# Minibinder mutations against a Methanobrevibacter DUF192 domain-containing protein

Target, a DUF192 domain-containing protein from Methanobrevibacter: MEIINRNNSKRIRLADSYFKRLKGLMFIKDIDYGLLIETSISSDIHTCFMRFPVDVYFIKDSLIFDKATLNPWSFYKPCKKADFVLEFKKDDFKIRKEDEISIIRNNQEYLKASRK

Starting minibinder: NDDDDDEADQLRFLLEVARELVRLMAAAAEDPDDPDVRRKRANARILARYLLRFLRENFDPDDEEVREITRLLRRVVRAR

Here is the predicted structure of the unmutated complex.
């Protein structure tokens, strides 16, 4: 699974179960991939036991409507419930205003979103 | 479920998290007024409450591993 922004791409992993969402990136010393979270009832994010700060993007209806940079041992509640949450190691993959990202799974578009 | 999602693997991970939270609360008691320590303790309690809810909703409360994890997490929530 891969995210594309302009000419840049990065491998991403999917968290599509309650346990995968809870576990997230806990205890991992470093990553070179992003994490895409399919939310259920809540899109609140924790960074307990994380070893690095993260950039977090919140997506609803093909829109990135909120962004936070979180240090380890933080909780963050987005301004509204997101359908997807996208996490990168801080500064590792930038999504700027006016950018459109595409997430590709099995050579098919899984998700497209714009940041306005 | 895959290997990361099977019940035994989940309980093993939750037990390790619970043990680490207990260790964190014990270590933090040495300098309780440090702002970073206070923040970690507060967030450890929040995580412990989330984990208690996860256990209640997804596992048998009579399972011995669930009981042990629950006991550890309650210590975290109740620590000063």
């Amino acid at each position: 699974m891969e995210i594309i922004n302009r000419n840049n791409s990065k491998r991403i992993r999917l968290a599509d179960s309650y346990f995968k969402r809870l576990k997230g990136l806990m205890f991992i010393k470093d990553i070179d991939y992003g994490l895409l979270i399919e939310t259920s009832i809540s899109s609140d994010i924790h960074t307990c036991f994380m070893r690095f700060p993260v950039d977090v993007y919140f997506i609803k209806d093909s829109l990135i409507f909120d962004k936070a940079t979180l240090n380890p041992w933080s909780f963050y509640k987005p301004c509204k419930k997101a359908d997807f949450v996208l996490e990168f190691k801080k500064d590792d993959f930038k999504i700027r205003k006016e950018d459109e990202i595409s997430i590709i799974r099995n050579n098919q578009e899984y998700l497209k979103a714009s940041r306005k | 479920n895959d290997d990361d999602d099977d019940e035994a693997d989940q309980l093993r991970f939750l037990l390790e998290v619970a043990r680490e939270l207990v260790r964190l609360m014990a270590a933090a008691a040495e300098d309780p007024d440090d702002p970073d320590v206070r923040r970690k303790r507060a967030n450890a309690r929040i995580l412990a409450r989330y984990l208690l809810r996860f256990l209640r909703e997804n596992f048998d409360p009579d399972d011995e591993e669930v009981r042990e994890i629950t006991r550890l997490l309650r210590r975290v929530v109740r620590a000063r």

All structures and binding effects described here were computed rather than measured, and the predictions may be mistaken.

## Target Tyr18 through Phe27

The first design carried N58H, and its predicted effect was positive. Asn58, in the binder's second helix, had only grazed target Tyr18, whereas histidine packed against it. The imidazole ring probably offered the tyrosine a broader surface than the small amide had. This design became the incumbent.

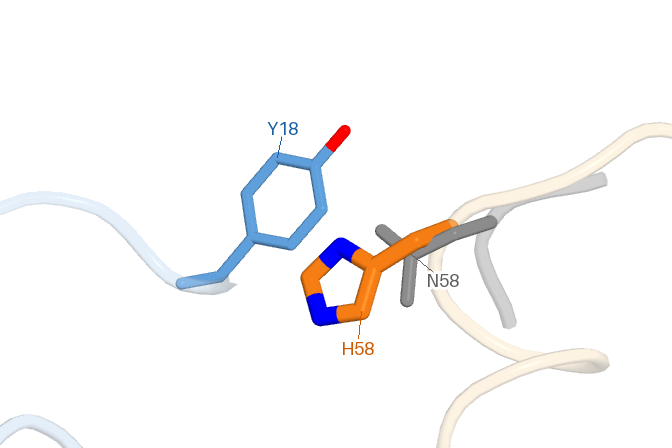
Binder mutation N58H beside target Tyr18, with the old side chain in gray, the new one in orange and target residues in blue. Here and below, any dashes link polar atoms that lie close in one sampled model; a bond that most other predictions lack is treated as absent in the text.

F13M+K40R had a strongly negative predicted effect and was discarded. In the incumbent, Phe13 on the first helix lay against target Phe19, Lys23, Met26 and Phe27, while Lys40 on the second rested on target Trp73. The mutant could not be placed reliably on the target. Losing a rigid ring from so hydrophobic a patch was a plausible cause, although this design could not separate the two mutations.

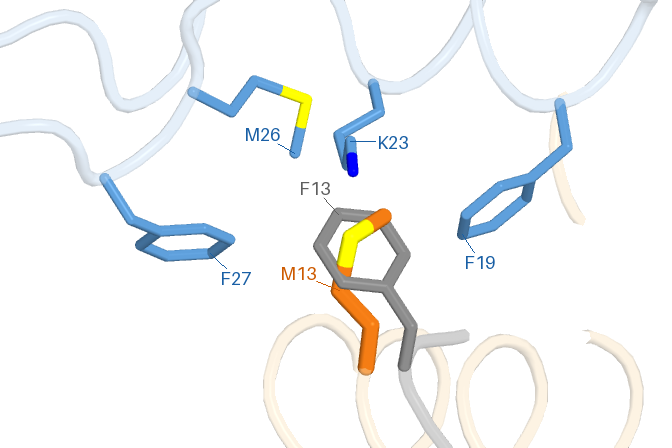
The F13M site with target Phe19, Lys23, Met26 and Phe27.

For D3G, the predicted effect was neutral, and the incumbent stayed. Asp3, in the binder's N-terminal loop, had merely brushed target Lys20, and glycine made no lasting contact. That acidic side chain apparently contributed little.

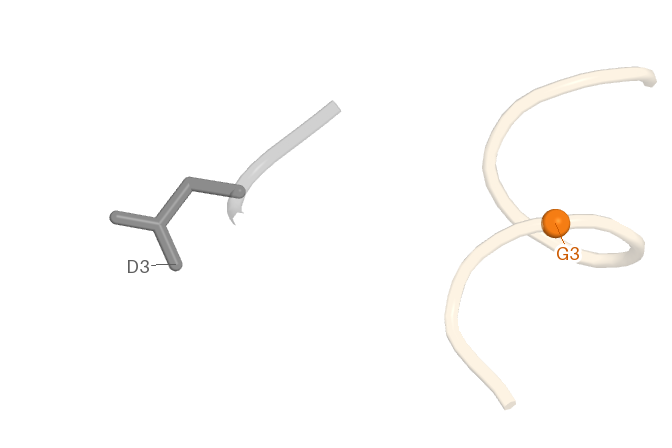
D3G, with the old binder superimposed on the new pose and no target residue near enough to be drawn.

## The His46–Phe49 loop and the Phe19 patch

L47I gave a negative predicted effect and was not retained. Leu47, on the binder's second helix, packed against target His46, Cys48 and Phe49. Isoleucine kept the histidine and cysteine but lost Phe49. Because the two side chains are equal in size and similarly hydrophobic, shape probably mattered: isoleucine branches nearer the backbone and fills space differently.

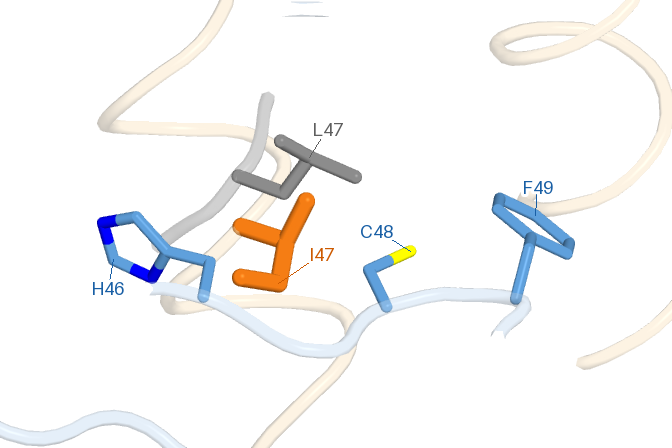
L47I next to target His46, Cys48 and Phe49.

The predicted effect of D4N+F13L+F59N was strongly negative. Binder Asp4 had hydrogen-bonded to target Ser17, Phe13 had covered the patch around target Phe19, and Phe59, in a loop, had made no persistent target contact. No dependable model of the complex emerged, and the design was dropped. Replacement of Phe13 again accompanied a severe loss, but either of the other mutations could have contributed.

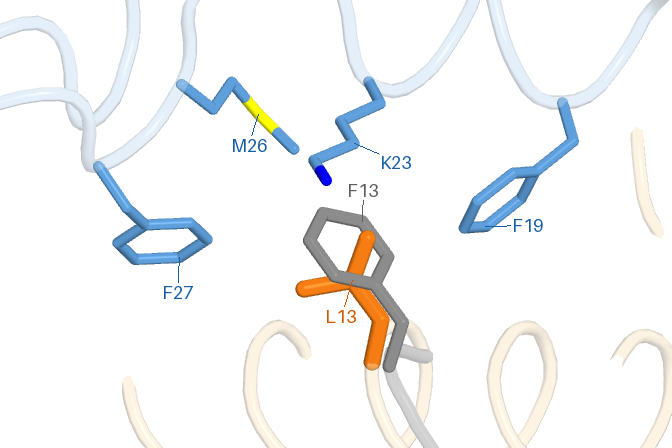
The F13L site with target Phe19, Lys23, Met26 and Phe27.

L47D was also set aside, with a large negative predicted effect. Where binder Leu47 had fitted against target His46, Cys48 and Phe49, aspartate left the binding mode unresolved. A short, charged side chain would give up hydrophobic packing and be costly to strip of water, which may explain why it fared worse than isoleucine.

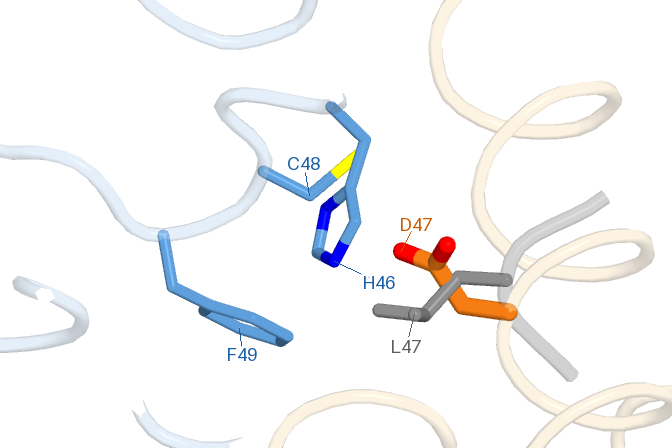
L47D next to target His46, Cys48 and Phe49.

With D2E+L21Y, the predicted effect was again sharply negative, so the incumbent remained. Binder Asp2 had no stable target contact, while Leu21 on the first helix touched target Phe49 and Trp73. The mutant's position on the target was too uncertain to interpret. Crowding by the larger tyrosine seemed likelier than harm from a conservative loop change, but neither was tested alone.

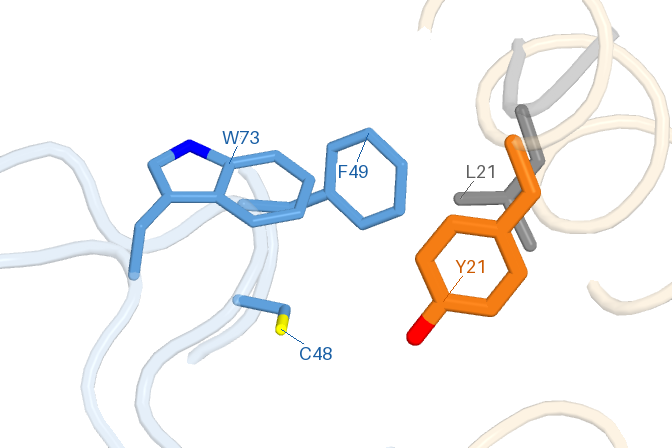
The L21Y site with target Cys48, Phe49 and Trp73.

## The Trp73 loop and the Tyr18 edge

N43L produced a positive predicted effect and was carried forward. Asn43, on the binder's second helix, had formed a hydrogen bond to the backbone of target Trp73. Leucine gave up that bond and packed along Trp73, Ser74 and Phe75. Nonpolar coverage of this aromatic loop appeared to be worth more than the polar link.

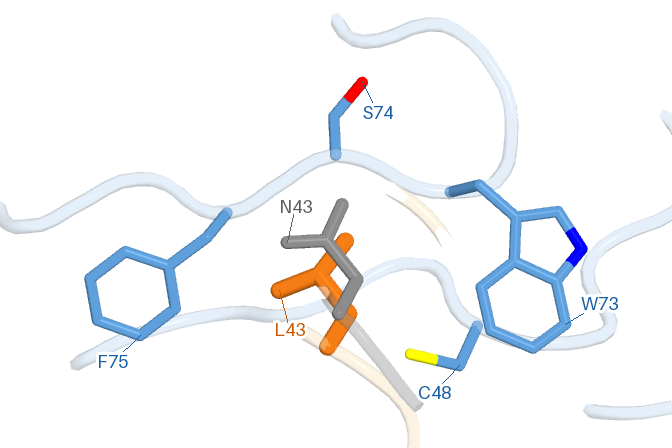
N43L with target Cys48, Trp73, Ser74 and Phe75.

For F54W the predicted effect was negative, and the mutation was not kept. Phe54, on the binder's second helix, had contacted target Tyr18, Phe19 and Leu22. Tryptophan retained both aromatic partners but lost Leu22, and binder His58 no longer packed on Tyr18. The indole may have been too bulky to settle in without disturbing its neighbor.

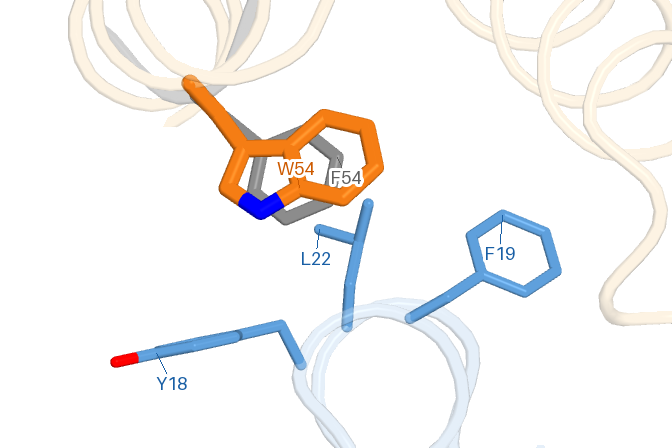
F54W with target Tyr18, Phe19 and Leu22.

K40R alone was predicted to make essentially no difference, and lysine was retained. Both long, positively charged side chains lay against target Trp73. Although the incumbent had changed in the meantime, this tolerance pointed to F13M as the main liability in the earlier F13M+K40R design.

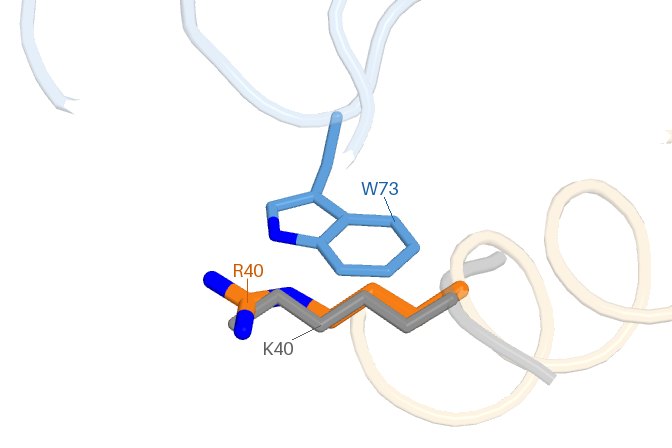
K40R beside target Trp73.

A positive predicted effect followed L21S+I46Y, which became the incumbent. On the binder's first helix, serine only skimmed target Phe49, where Leu21 had packed. On the second, Ile46 had by then no consistent target contact, but tyrosine reached Phe75. Binder Glu16 also came to rest on target Phe27. The new aromatic pairing may have helped, as may the extra room at position 21; their shares could not be separated.

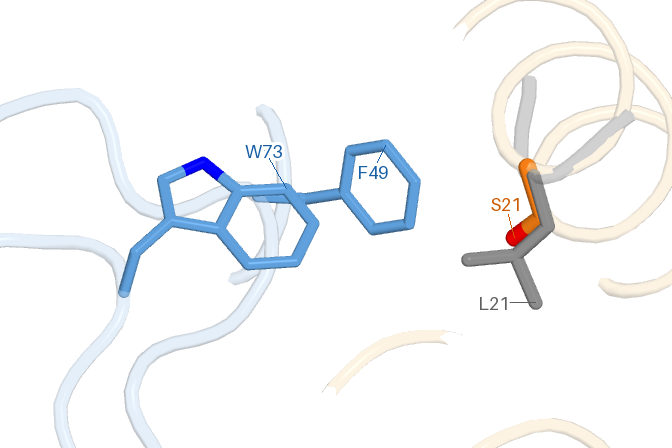
The L21S site with target Phe49 and Trp73.

## The binder's N terminus and the target's Tyr18–Lys23 helix

D5I+Q10I+F54K was rejected on a negative predicted effect. Both isoleucines, one in the binder's N-terminal loop and one in its first helix, kept the packing on target Phe19, but the salt bridge from Asp5 to target Lys23 disappeared. Lys54 touched only Tyr18, giving up the contacts of Phe54 with Phe19 and Leu22. Binder Asp3 gained packing and a salt bridge with target Lys20, apparently too little to compensate. No single mutation could be blamed.

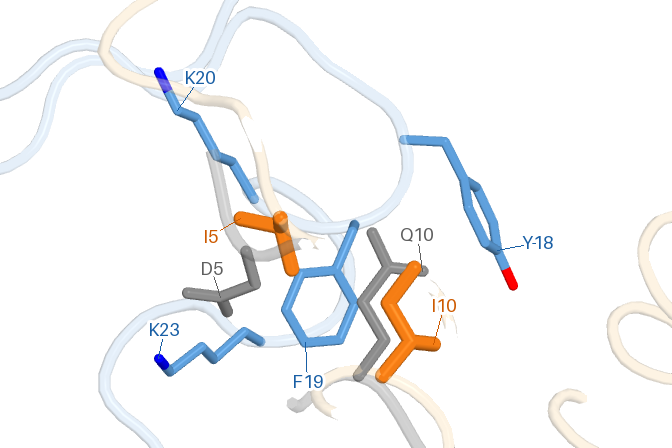
D5I+Q10I with target Tyr18, Phe19, Lys20 and Lys23.

The predicted effect of F13E was heavily negative, and Phe13 stayed. Glutamate still touched target Phe19 and Lys23 and formed a salt bridge with the latter, but lost Met26 and Phe27. Binder Leu14 gained Phe19, while Asp5 lost its bridge to Lys23, Val17 lost Met26 and Leu47 lost Cys48. The new ion pair thus came in place of an existing one as packing loosened elsewhere. Together with the methionine and leucine designs, this suggested that the patch needed a broad aromatic ring.

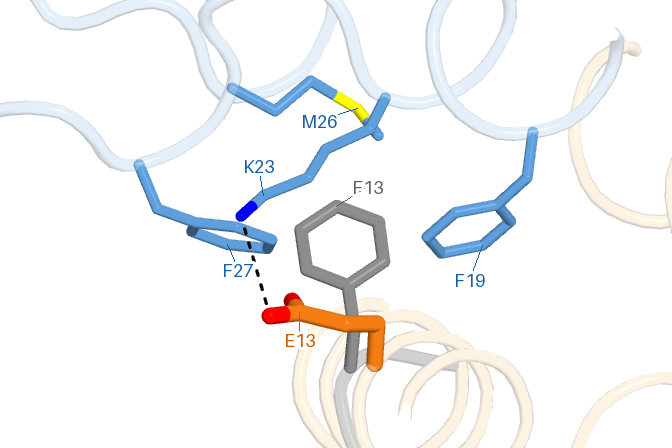
F13E with target Phe19, Lys23, Met26 and Phe27.

Q10N had a negative predicted effect and was not adopted. Like glutamine, the shorter asparagine packed on target Phe19, and it added a hydrogen bond to Lys23. Binder Leu14 also reached Phe19, but Asp5 lost both its packing there and its salt bridge to Lys23. As with F13E, a new partner for this lysine may have displaced a more useful one.

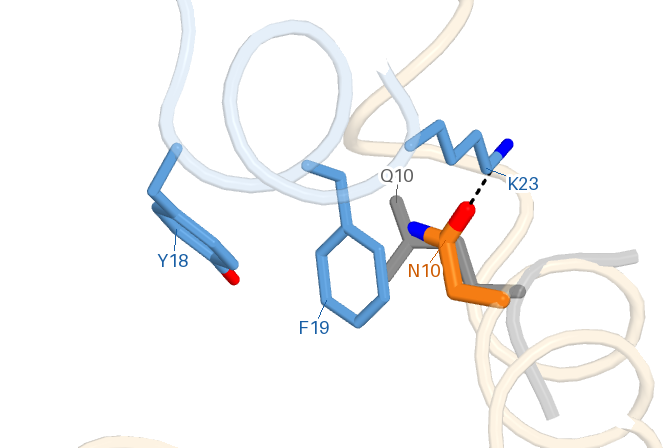
Q10N with target Tyr18, Phe19 and Lys23.

For D2K+D4N+L24F, the predicted effect was negative, leaving the incumbent in place. Binder Asp2 had shared a backbone hydrogen bond with target Lys20, and Asp4 had lightly touched Ser17 and Lys20; neither replacement held a contact. Phe24, on the first helix, packed on target Trp73 as leucine had. Binder Phe13 gained target Leu22, and Tyr50 gained Tyr18. Making the loop less acidic near a target lysine may have outweighed these additions, though L24F could not be excluded as the cause.

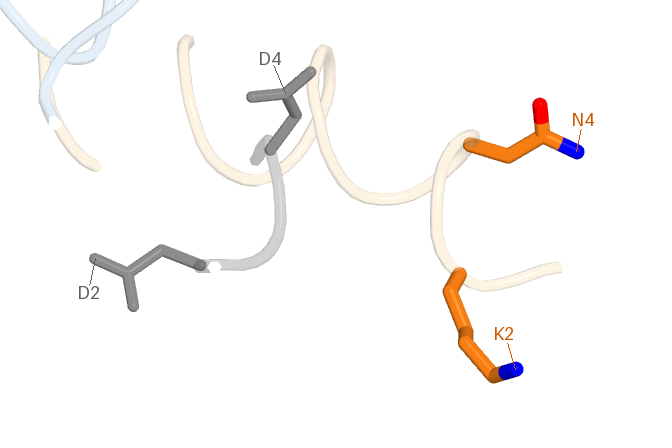
D2K+D4N, with the old binder superimposed on the new pose and no target residue near enough to be drawn.

## The aromatic flanks at Tyr18 and Trp73

D4E+E16N+F54V yielded a positive predicted effect and replaced the incumbent. Binder Glu4 kept the charge and the glancing contacts of aspartate with target Ser17 and Lys20. Asn16 only grazed target Phe27, on which glutamate had packed, and Val54 retained Tyr18 and Leu22 while releasing Phe19. The gains lay elsewhere: binder Gln10 hydrogen-bonded to Tyr18, Phe13 reached Leu22 and Leu14 packed on Phe19. The smaller valine may have let the first helix settle closer while preserving the Leu22 contact that tryptophan and lysine had lost, but its role was not isolated.

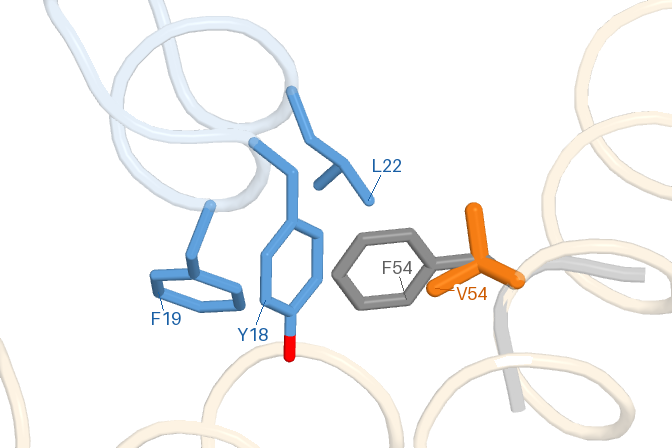
The F54V site with target Tyr18, Phe19 and Leu22.

With R39L+K40F on the binder's second helix, the predicted effect was negative, and both mutations were dropped. Leu39 lost the faint contact of arginine with target Trp73, while Phe40 packed on that ring as lysine had. Binder Val17 and Leu24 gained target Phe49, but Leu14 lost Phe19 and Leu47 lost His46. The binder may have shifted, or a positive charge beside the indole may have been useful; the contacts did not settle this.

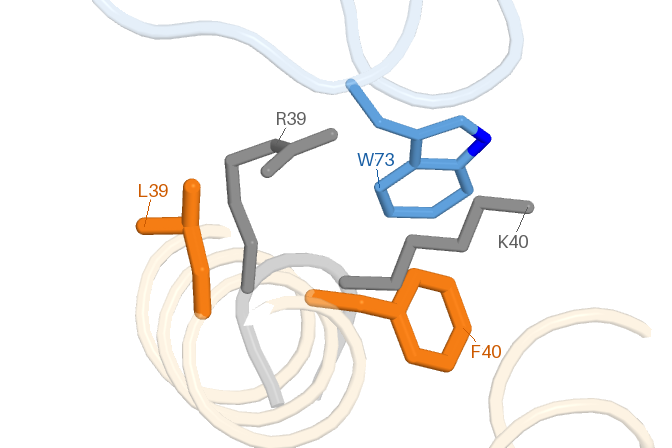
R39L+K40F beside target Trp73.

## The overall best design

The best design carried D4E+E16N+L21S+N43L+I46Y+F54V+N58H. Relative to the starting minibinder, the predicted effect was strongly positive, and the interface was modelled with confidence.

Final sequence: NDDEDDEADQLRFLLNVARESVRLMAAAAEDPDDPDVRRKRALARYLARYLLRVLREHFDPDDEEVREITRLLRRVVRAR

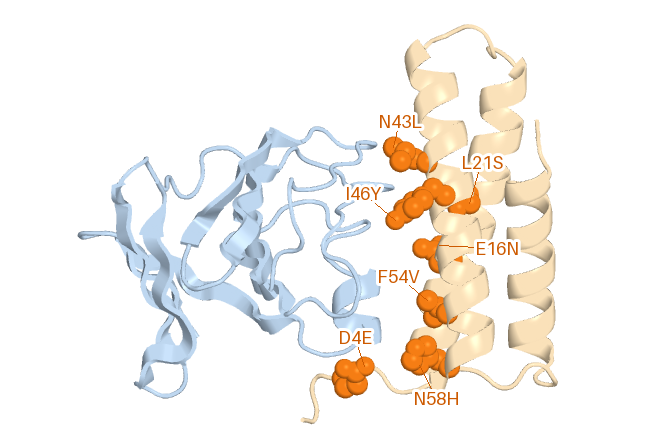
The whole final complex, with the target in pale blue, the binder in pale orange and side chains that differ from the start as orange spheres.

## What the predictions favored for this target

The predictions favored a largely hydrophobic face built around binder positions 13 and 47. Phenylalanine at 13 spanned target Phe19, Leu22, Lys23, Met26 and Phe27, flanked by binder Leu14 and Val17, and every design that replaced it fared far worse. Leucine at 47 fitted target His46, Cys48 and Phe49, where even isoleucine was a poorer match.

Along the target's Trp73–Phe75 loop, the models preferred leucine to asparagine at binder position 43 and accepted either lysine or arginine at 40. Near target Tyr18, they preferred histidine to asparagine at 58. Tyrosine at 46, serine at 21 and valine at 54 were favored only within combinations. At 54, the better designs all had a nonpolar side chain that reached target Leu22.

At the polar rim, the predictions favored an acidic N-terminal loop, particularly Asp5 paired with target Lys23, along with glutamine at 10; Asp3 was dispensable. They argued against negative charge at 13 or 47, tryptophan at 54 and, less certainly, a bulky ring at 21 or the removal of both positive charges at 39 and 40. New polar bonds to target Lys23 were not favored when they came at the cost of the Asp5 salt bridge and nearby packing.